Nanobody design review for a bacterial helix-turn-helix protein

The target was a bacterial DNA-binding helix-turn-helix protein: MEEPDYKTIGINIKIKRIRQGISQAKLAKLLGVSAAHLCNIENGKVKISLKMLYKLTGFFKCSLDDLLTV

Starting nanobody (VHH), numbered sequentially along the chain: QVQLQESGGGLVQAGGSLRLSCAASGYTRSIAEMGWYRQAPGKEREFVAAIDVLSETEYADSVKGRFTISRDNAKNTVYLQMNSLKPEDTAVYYCAATTFRAGEEREYWGQGTQVTVSS

Modelled complex:
């Protein structure tokens, strides 16, 4: 089984955030994480947790697959 | 709605092997985790193994080194390879899936498949 592509996940999160017109700082505040942590997630520099993916499906009103694949 | 169908259960002698399959159908795009639980007569249902969408796996201590969970995303199917089976592994094995969608978490369960390990 292939490993998760955290770069793709990060890009998907960034695109959805930008399309809603929301800053990294605002989204980080809404998610309860630091702006630096969210920046690292969006750039694929850290492994996003399953718990964070769950929160993002709620915020973006999307399916899990929307965050994991292109 | 997600539907889960287990297969591969049966009777096997101690030391033998079985491979369980769980095929998911319906709205599978939101599945975050799939796994296996088991329940022996007179006992509480217990966790066996799980694999999540990030390919992280978890195993109960009683099965580590003997059981391996894997996933085929193209078929929406998870497998439990059970090696070095013991009579203590006798149970009904249930497949479970957890979905994440729009901030909602739901659990789905299969009907179960019997595994019987004879000494």
């Amino acid at each position: 089984m292939e490993e998760p592509d955290y770069k793709t996940i990060g890009i998907n999160i960034k695109i959805k955030r930008i399309r809603q017109g929301i800053s990294q700082a605002k989204l980080a505040k809404l998610l309860g994480v630091s702006a630096a942590h969210l920046c690292n997630i969006e750039n694929g520099k850290v492994k996003i947790s399953l718990k964070m993916l769950y929160k993002l499906t709620g915020f973006f009103k999307c399916s899990l697959d929307d965050l994991l694949t292109v | 709605q997600v539907q889960l169908q287990e297969s591969g259960g049966g009777l096997v002698q101690a030391g033998g092997s079985l491979r369980l399959s769980c095929a998911a159908s319906g709205y599978t795009r939101s599945i975050a985790e799939m796994g296996w639980y088991r329940q022996a007569p007179g006992k509480e249902r217990e966790f066996v193994a799980a694999i999540d969408v990030l390919s992280e796996t978890e195993y109960a201590d009683s099965v580590k080194g003997r059981f391996t969970i894997s996933r085929d995303n193209a078929k929406n199917t998870v497998y439990l390879q059970m090696n070095s089976l013991k009579p203590e592994d006798t149970a009904v094995y249930y497949c479970a899936a957890t979905t994440f969608r729009a901030g909602e978490e739901r659990e789905y369960w299969g009907q179960g498949t019997q595994v019987t390990v004879s000494s």

All structures, and the binding effects judged from them, were computed rather than measured.

1. Val53Trp enlarged a CDR2 residue that rested against target Leu68. The mutant ranked far lower than the starting design, which remained the incumbent. It could not be placed reliably on the target, perhaps because an indole ring did not fit the space that valine occupied.

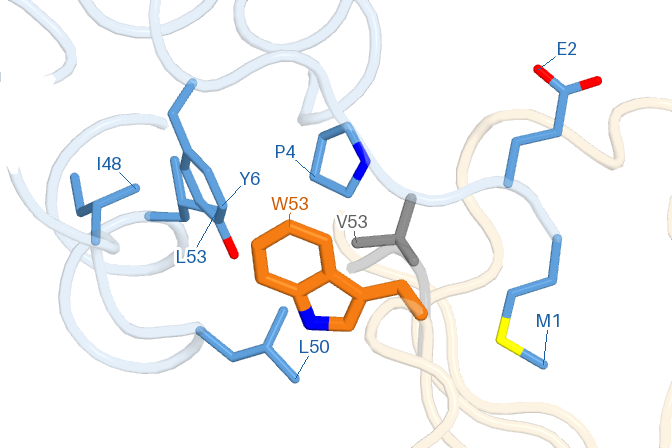
Val53Trp near target Pro4, Tyr6, Ile48, Leu50 and Leu53, with the old side chain gray, the new one orange and target residues blue. The close-ups each come from a single predicted structure, whose polar contacts are dashed; the discussion ignores those that don't recur across predictions.

2. Ala102Tyr changed a CDR3 residue that touched target Lys61 and hydrogen-bonded to Cys62, backbone to backbone. Predicted binding was essentially unchanged, and alanine stayed. Tyrosine kept those contacts and packed against Cys62, while binder Glu56 gained a salt bridge to target Lys47. The contacts did not explain why these additions brought no benefit.

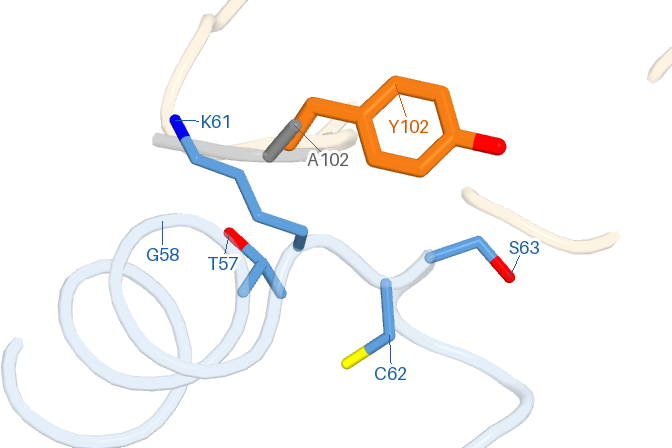
Ala102Tyr beside target Lys61, Cys62 and Ser63.

3. Glu105Phe replaced a CDR3 glutamate lying against target Tyr54. The modelled interaction got weaker, and the edit was dropped. No dependable binding arrangement emerged; a rigid ring may have been unable to settle against Tyr54 as the flexible glutamate had.

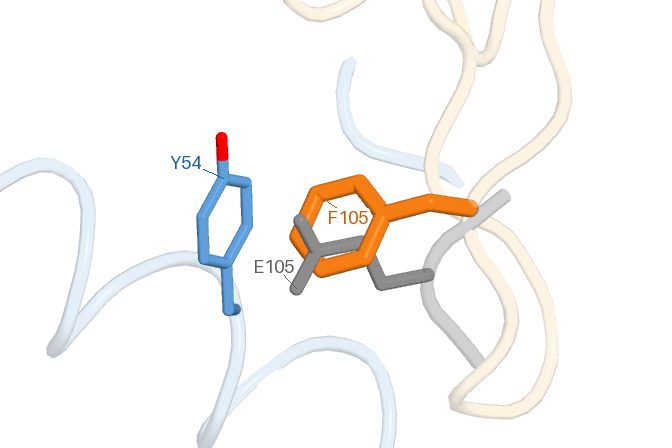
Glu105Phe beside target Tyr54.

4. Glu104Ala trimmed the neighbouring CDR3 glutamate, which only grazed target Tyr54. The mutant ranked about level with the incumbent and was not adopted. Alanine made the same marginal contact, suggesting that the acidic side chain contributed little.

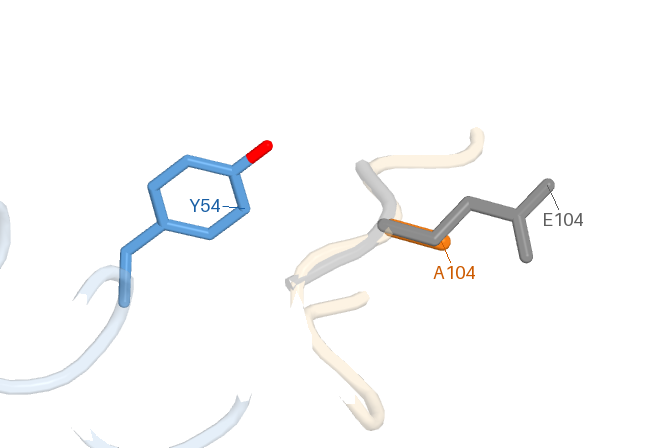
Glu104Ala near target Tyr54.

5. Tyr27Gln removed a CDR1 ring that brushed target Ser63. Predicted binding held steady, and tyrosine was retained. Glutamine made no lasting contact with the target, consistent with a position at the fringe of the interface.

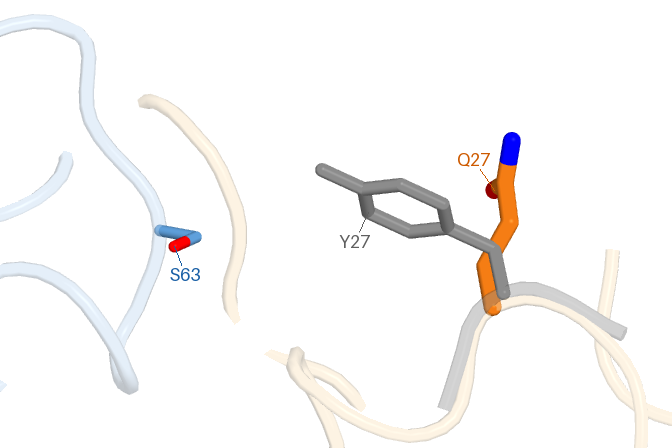
Tyr27Gln shown with target Ser63.

6. Ser30Asp put a carboxylate on a CDR1 residue in faint contact with target Ser63 and Leu64. The mutant was predicted to bind more tightly and became the incumbent. Aspartate packed against Ser63 and hydrogen-bonded to the Leu64 backbone. A short carboxylate is a good partner for an exposed backbone NH, and this probably outweighed the loss of a hydrogen bond between binder Ser55 and the backbone of target Glu2.

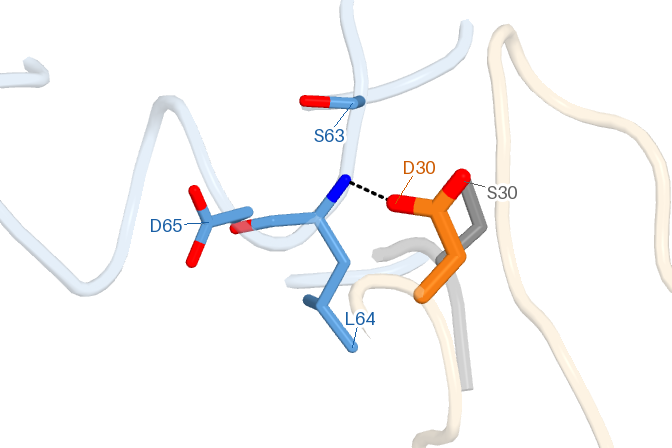
Ser30Asp beside target Ser63, Leu64 and Asp65.

7. Phe100Leu exchanged a CDR3 ring, seated against target Leu50 and Tyr54, for a smaller branched side chain. It ranked lower, so phenylalanine stayed. Leucine touched target Tyr54 and Leu64 but not Leu50, and binder Asp30 lost its hydrogen bond to Leu64. The ring apparently spanned this hydrophobic patch better and may have helped hold CDR1 in place.

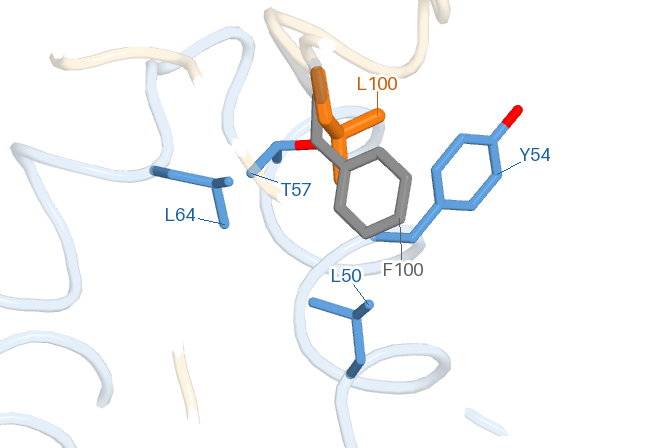
Phe100Leu among target Leu50, Tyr54, Thr57 and Leu64.

8. Arg101Tyr altered a CDR3 residue that leaned on target Ser63. The modelled interaction got stronger, and the edit joined Ser30Asp in the incumbent. Tyrosine covered Cys62 as well as Ser63, and binder Ile51 picked up contact with target Met1. A flat ring may have offered this loop a better packing surface than a mobile, charged chain.

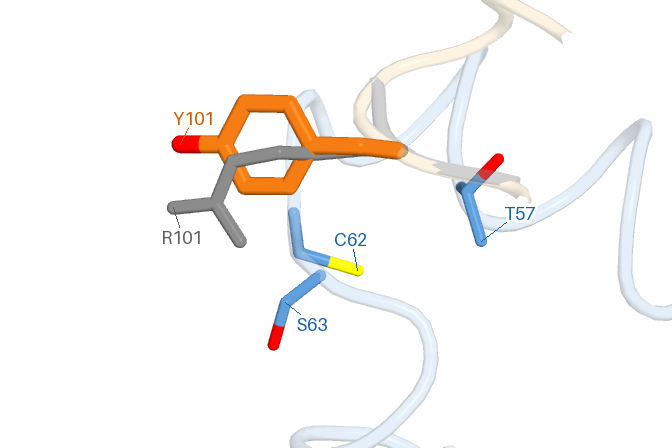
Arg101Tyr near target Thr57, Cys62 and Ser63.

9. Asp52Glu/Glu58Lys/Ala102Arg changed CDR2 and CDR3 together. Binder Asp52 had touched target Leu50, binder Glu58 had no persistent partner on the target, and binder Ala102 had met target Lys61 and the Cys62 backbone. The mutant ranked higher, and all three edits were carried forward. Glu52 still touched Leu50 and Lys58 remained unengaged, while Arg102 kept alanine's contacts and added packing on Cys62 and a hydrogen bond to the Lys61 backbone. Elsewhere, binder Ala32 reached target Leu50, binder Leu54 reached target Ile48, and binder Asn73 bonded to the backbone of target Met1, although binder Ile51 and Tyr101 let go of Met1 and Cys62, respectively. Arginine's reach to a backbone carbonyl plausibly helped, but no edit was tested alone, so none could be credited.

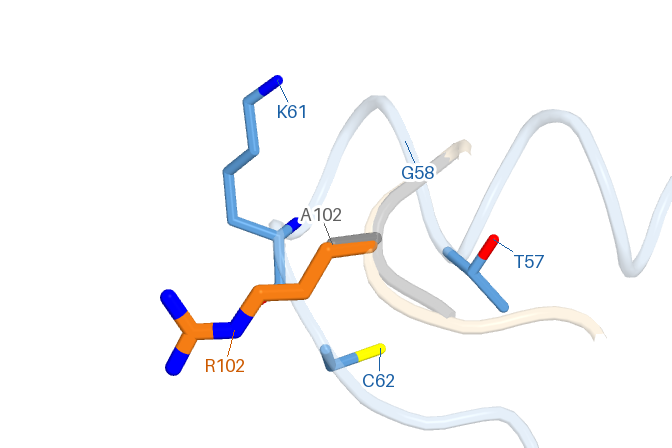
Ala102Arg near target Thr57, Gly58, Lys61 and Cys62.

10. Asp30Glu lengthened the CDR1 aspartate, which by then packed against target Leu64 and hydrogen-bonded to the backbones of Leu64 and Asp65. The mutant was predicted to bind more weakly and was set aside. Glutamate kept only the bond to Leu64, and binder Phe100 lost its own backbone bond to that residue. Since the charge was unchanged, the extra methylene probably misplaced the carboxylate.

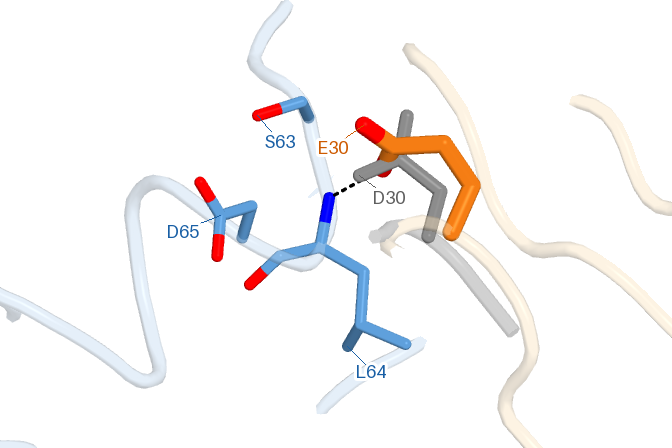
Asp30Glu beside target Ser63, Leu64 and Asp65.

11. Phe100Leu was made again in the newer incumbent, where the ring contacted target Leu50, Tyr54 and Leu64 and the main chain bonded to that of Leu64. The modelled interaction got far weaker, and the incumbent stood. Leucine held on to Tyr54 alone. The penalty was larger than in mutant 7, possibly because more of the interface now depended on this residue.

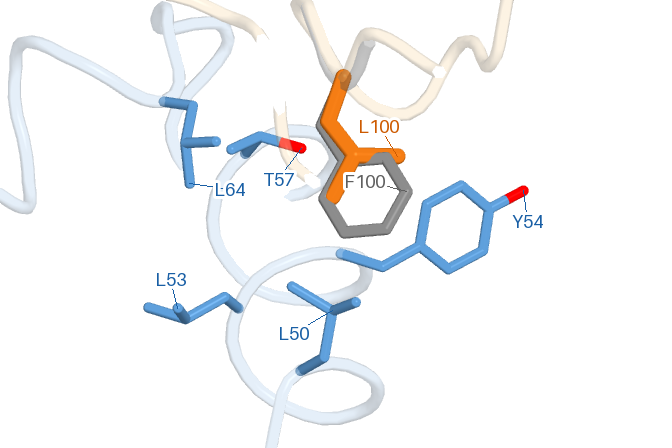
Phe100Leu among target Leu50, Leu53, Tyr54, Thr57 and Leu64.

12. Phe100Leu/Glu105Phe/Arg106Tyr edited CDR3 at the same ring, at the glutamate on target Tyr54, and at an arginine with no stable target contact. The mutant ranked far lower and was discarded. Its position on the target was uncertain. The first two edits had each been unfavourable alone and likely contributed, leaving the effect of Arg106Tyr unknown.

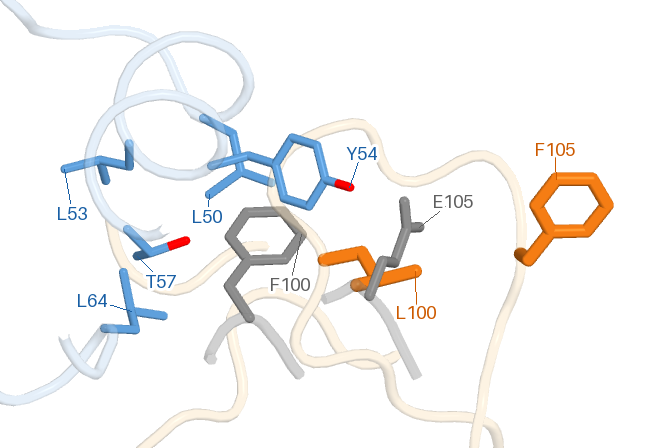
Phe100Leu and Glu105Phe, overlaid on the earlier design's pose, with target Leu50, Leu53, Tyr54, Thr57 and Leu64.

13. Gly103Phe added a side chain where the CDR3 backbone hydrogen-bonded to target Tyr54 and Thr57. Predicted binding was much weaker, so glycine remained. There was no trustworthy complex to inspect, but a bulky ring could have blocked the backbone's close approach to the helix or disfavoured the turn that glycine allowed.

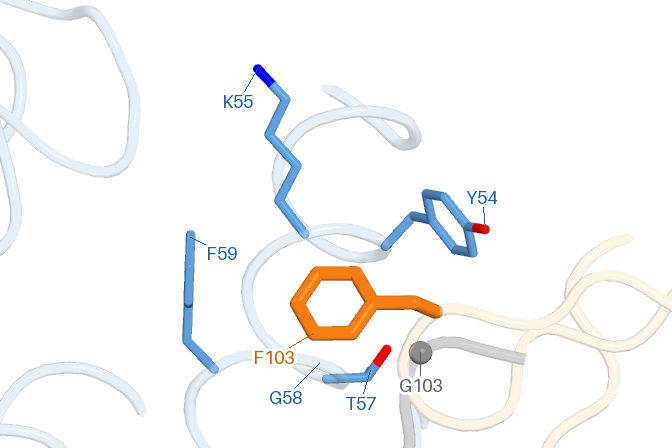
Gly103Phe near target Tyr54, Lys55, Thr57, Gly58 and Phe59.

14. Glu105Met swapped the CDR3 glutamate on target Tyr54 for an uncharged chain of similar length. This mutant was predicted to bind more tightly and became the incumbent. Methionine kept the Tyr54 contact, and binder Leu54 gained one with target Lys47. Taken with mutant 3, this suggested that the tyrosine ring preferred a nonpolar neighbour, provided it was slender and flexible.

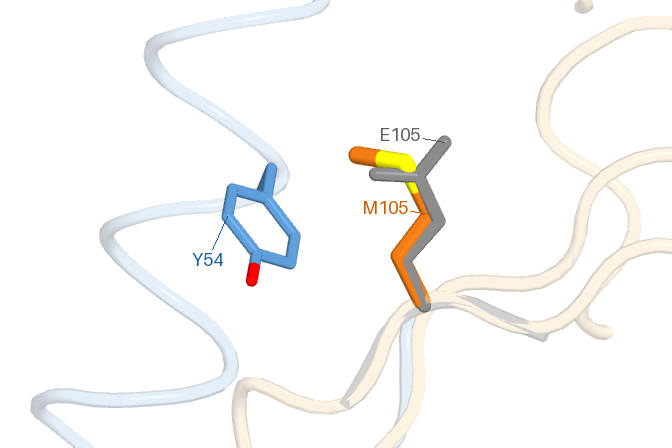
Glu105Met beside target Tyr54.

15. Asp30Gln/Phe100Gln/Glu104Leu replaced the CDR1 aspartate bonded to target Leu64 and Asp65, the CDR3 ring on the hydrophobic patch, and the glutamate skimming target Tyr54. The mutant ranked far lower and was not kept. No convincing complex was predicted. Earlier results made positions 30 and 100 the likelier causes, though the edits could not be separated.

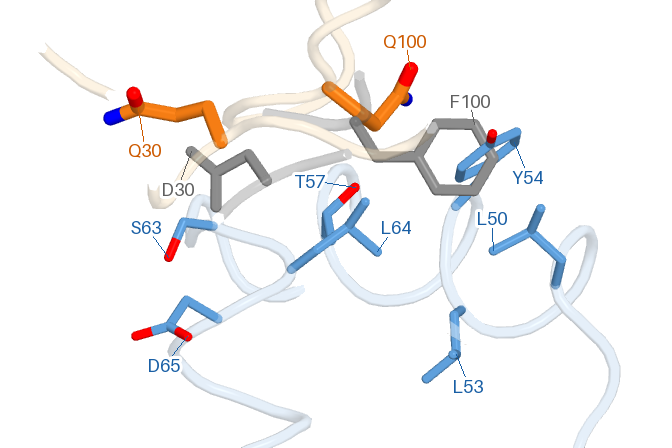
Phe100Gln and Asp30Gln with target Leu50, Tyr54, Ser63, Leu64 and Asp65.

16. Phe100Trp enlarged the CDR3 ring lying among target Leu50, Tyr54 and Leu64. The modelled interaction got much weaker, leaving the incumbent in place. Tryptophan touched target Leu50, Leu53 and Tyr54 but lost both the packing and the backbone bond with Leu64. Binder Asp30, Leu54 and Met105 also stopped packing against target Leu64, Lys47 and Tyr54, respectively, as though the larger ring had levered the loops out of position.

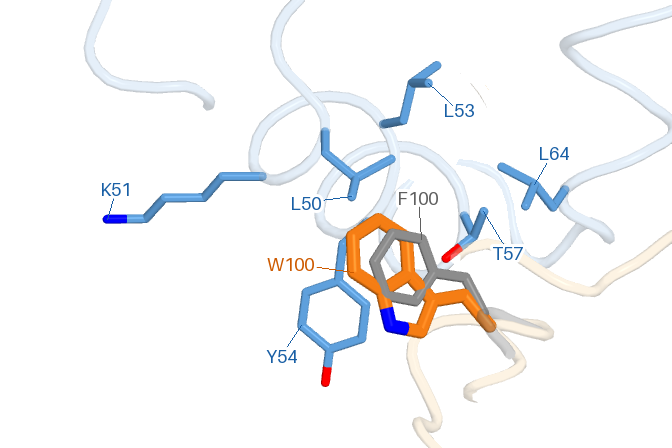
Phe100Trp among target Leu50, Leu53, Tyr54 and Leu64.

The best design was mutant 14, carrying Ser30Asp/Asp52Glu/Glu58Lys/Arg101Tyr/Ala102Arg/Glu105Met. It ranked far higher than the start, and its interface was predicted with confidence.

Final sequence: QVQLQESGGGLVQAGGSLRLSCAASGYTRDIAEMGWYRQAPGKEREFVAAIEVLSETKYADSVKGRFTISRDNAKNTVYLQMNSLKPEDTAVYYCAATTFYRGEMREYWGQGTQVTVSS

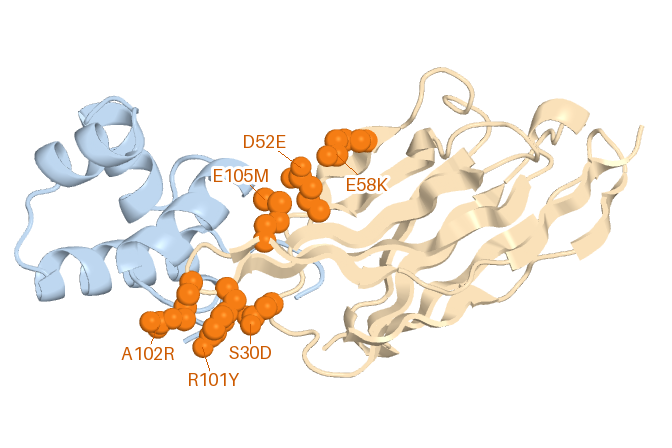
The final complex, with the target pale blue, the binder pale orange and side chains that differ from the start as orange spheres.

The predictions favoured a binder that covered target Leu50, Tyr54 and Leu64 while hydrogen-bonding to the target backbone from Lys61 to Asp65. In the binder's CDR3, that meant phenylalanine at 100 on the hydrophobic patch, tyrosine at 101 against target Ser63, glycine at 103 beside the helix, and a flexible, nonpolar methionine at 105. Position 102 kept its backbone pairing with target Cys62 with every side chain tried, and arginine there was supported only as part of a combination. In CDR1, a short aspartate was preferred at 30, next to the salt bridge from binder Arg29 to target Asp65. CDR2 completed the interface, with Val53 on target Leu68, Leu54 against target Pro4, Tyr6 and Ile9, and Glu56 paired with target Lys47. The models argued against large aromatics at binder positions 53, 103 and 105, a longer acid at 30, and either a smaller or a larger residue at 100, whereas the single edits at 27 and 104 made little difference.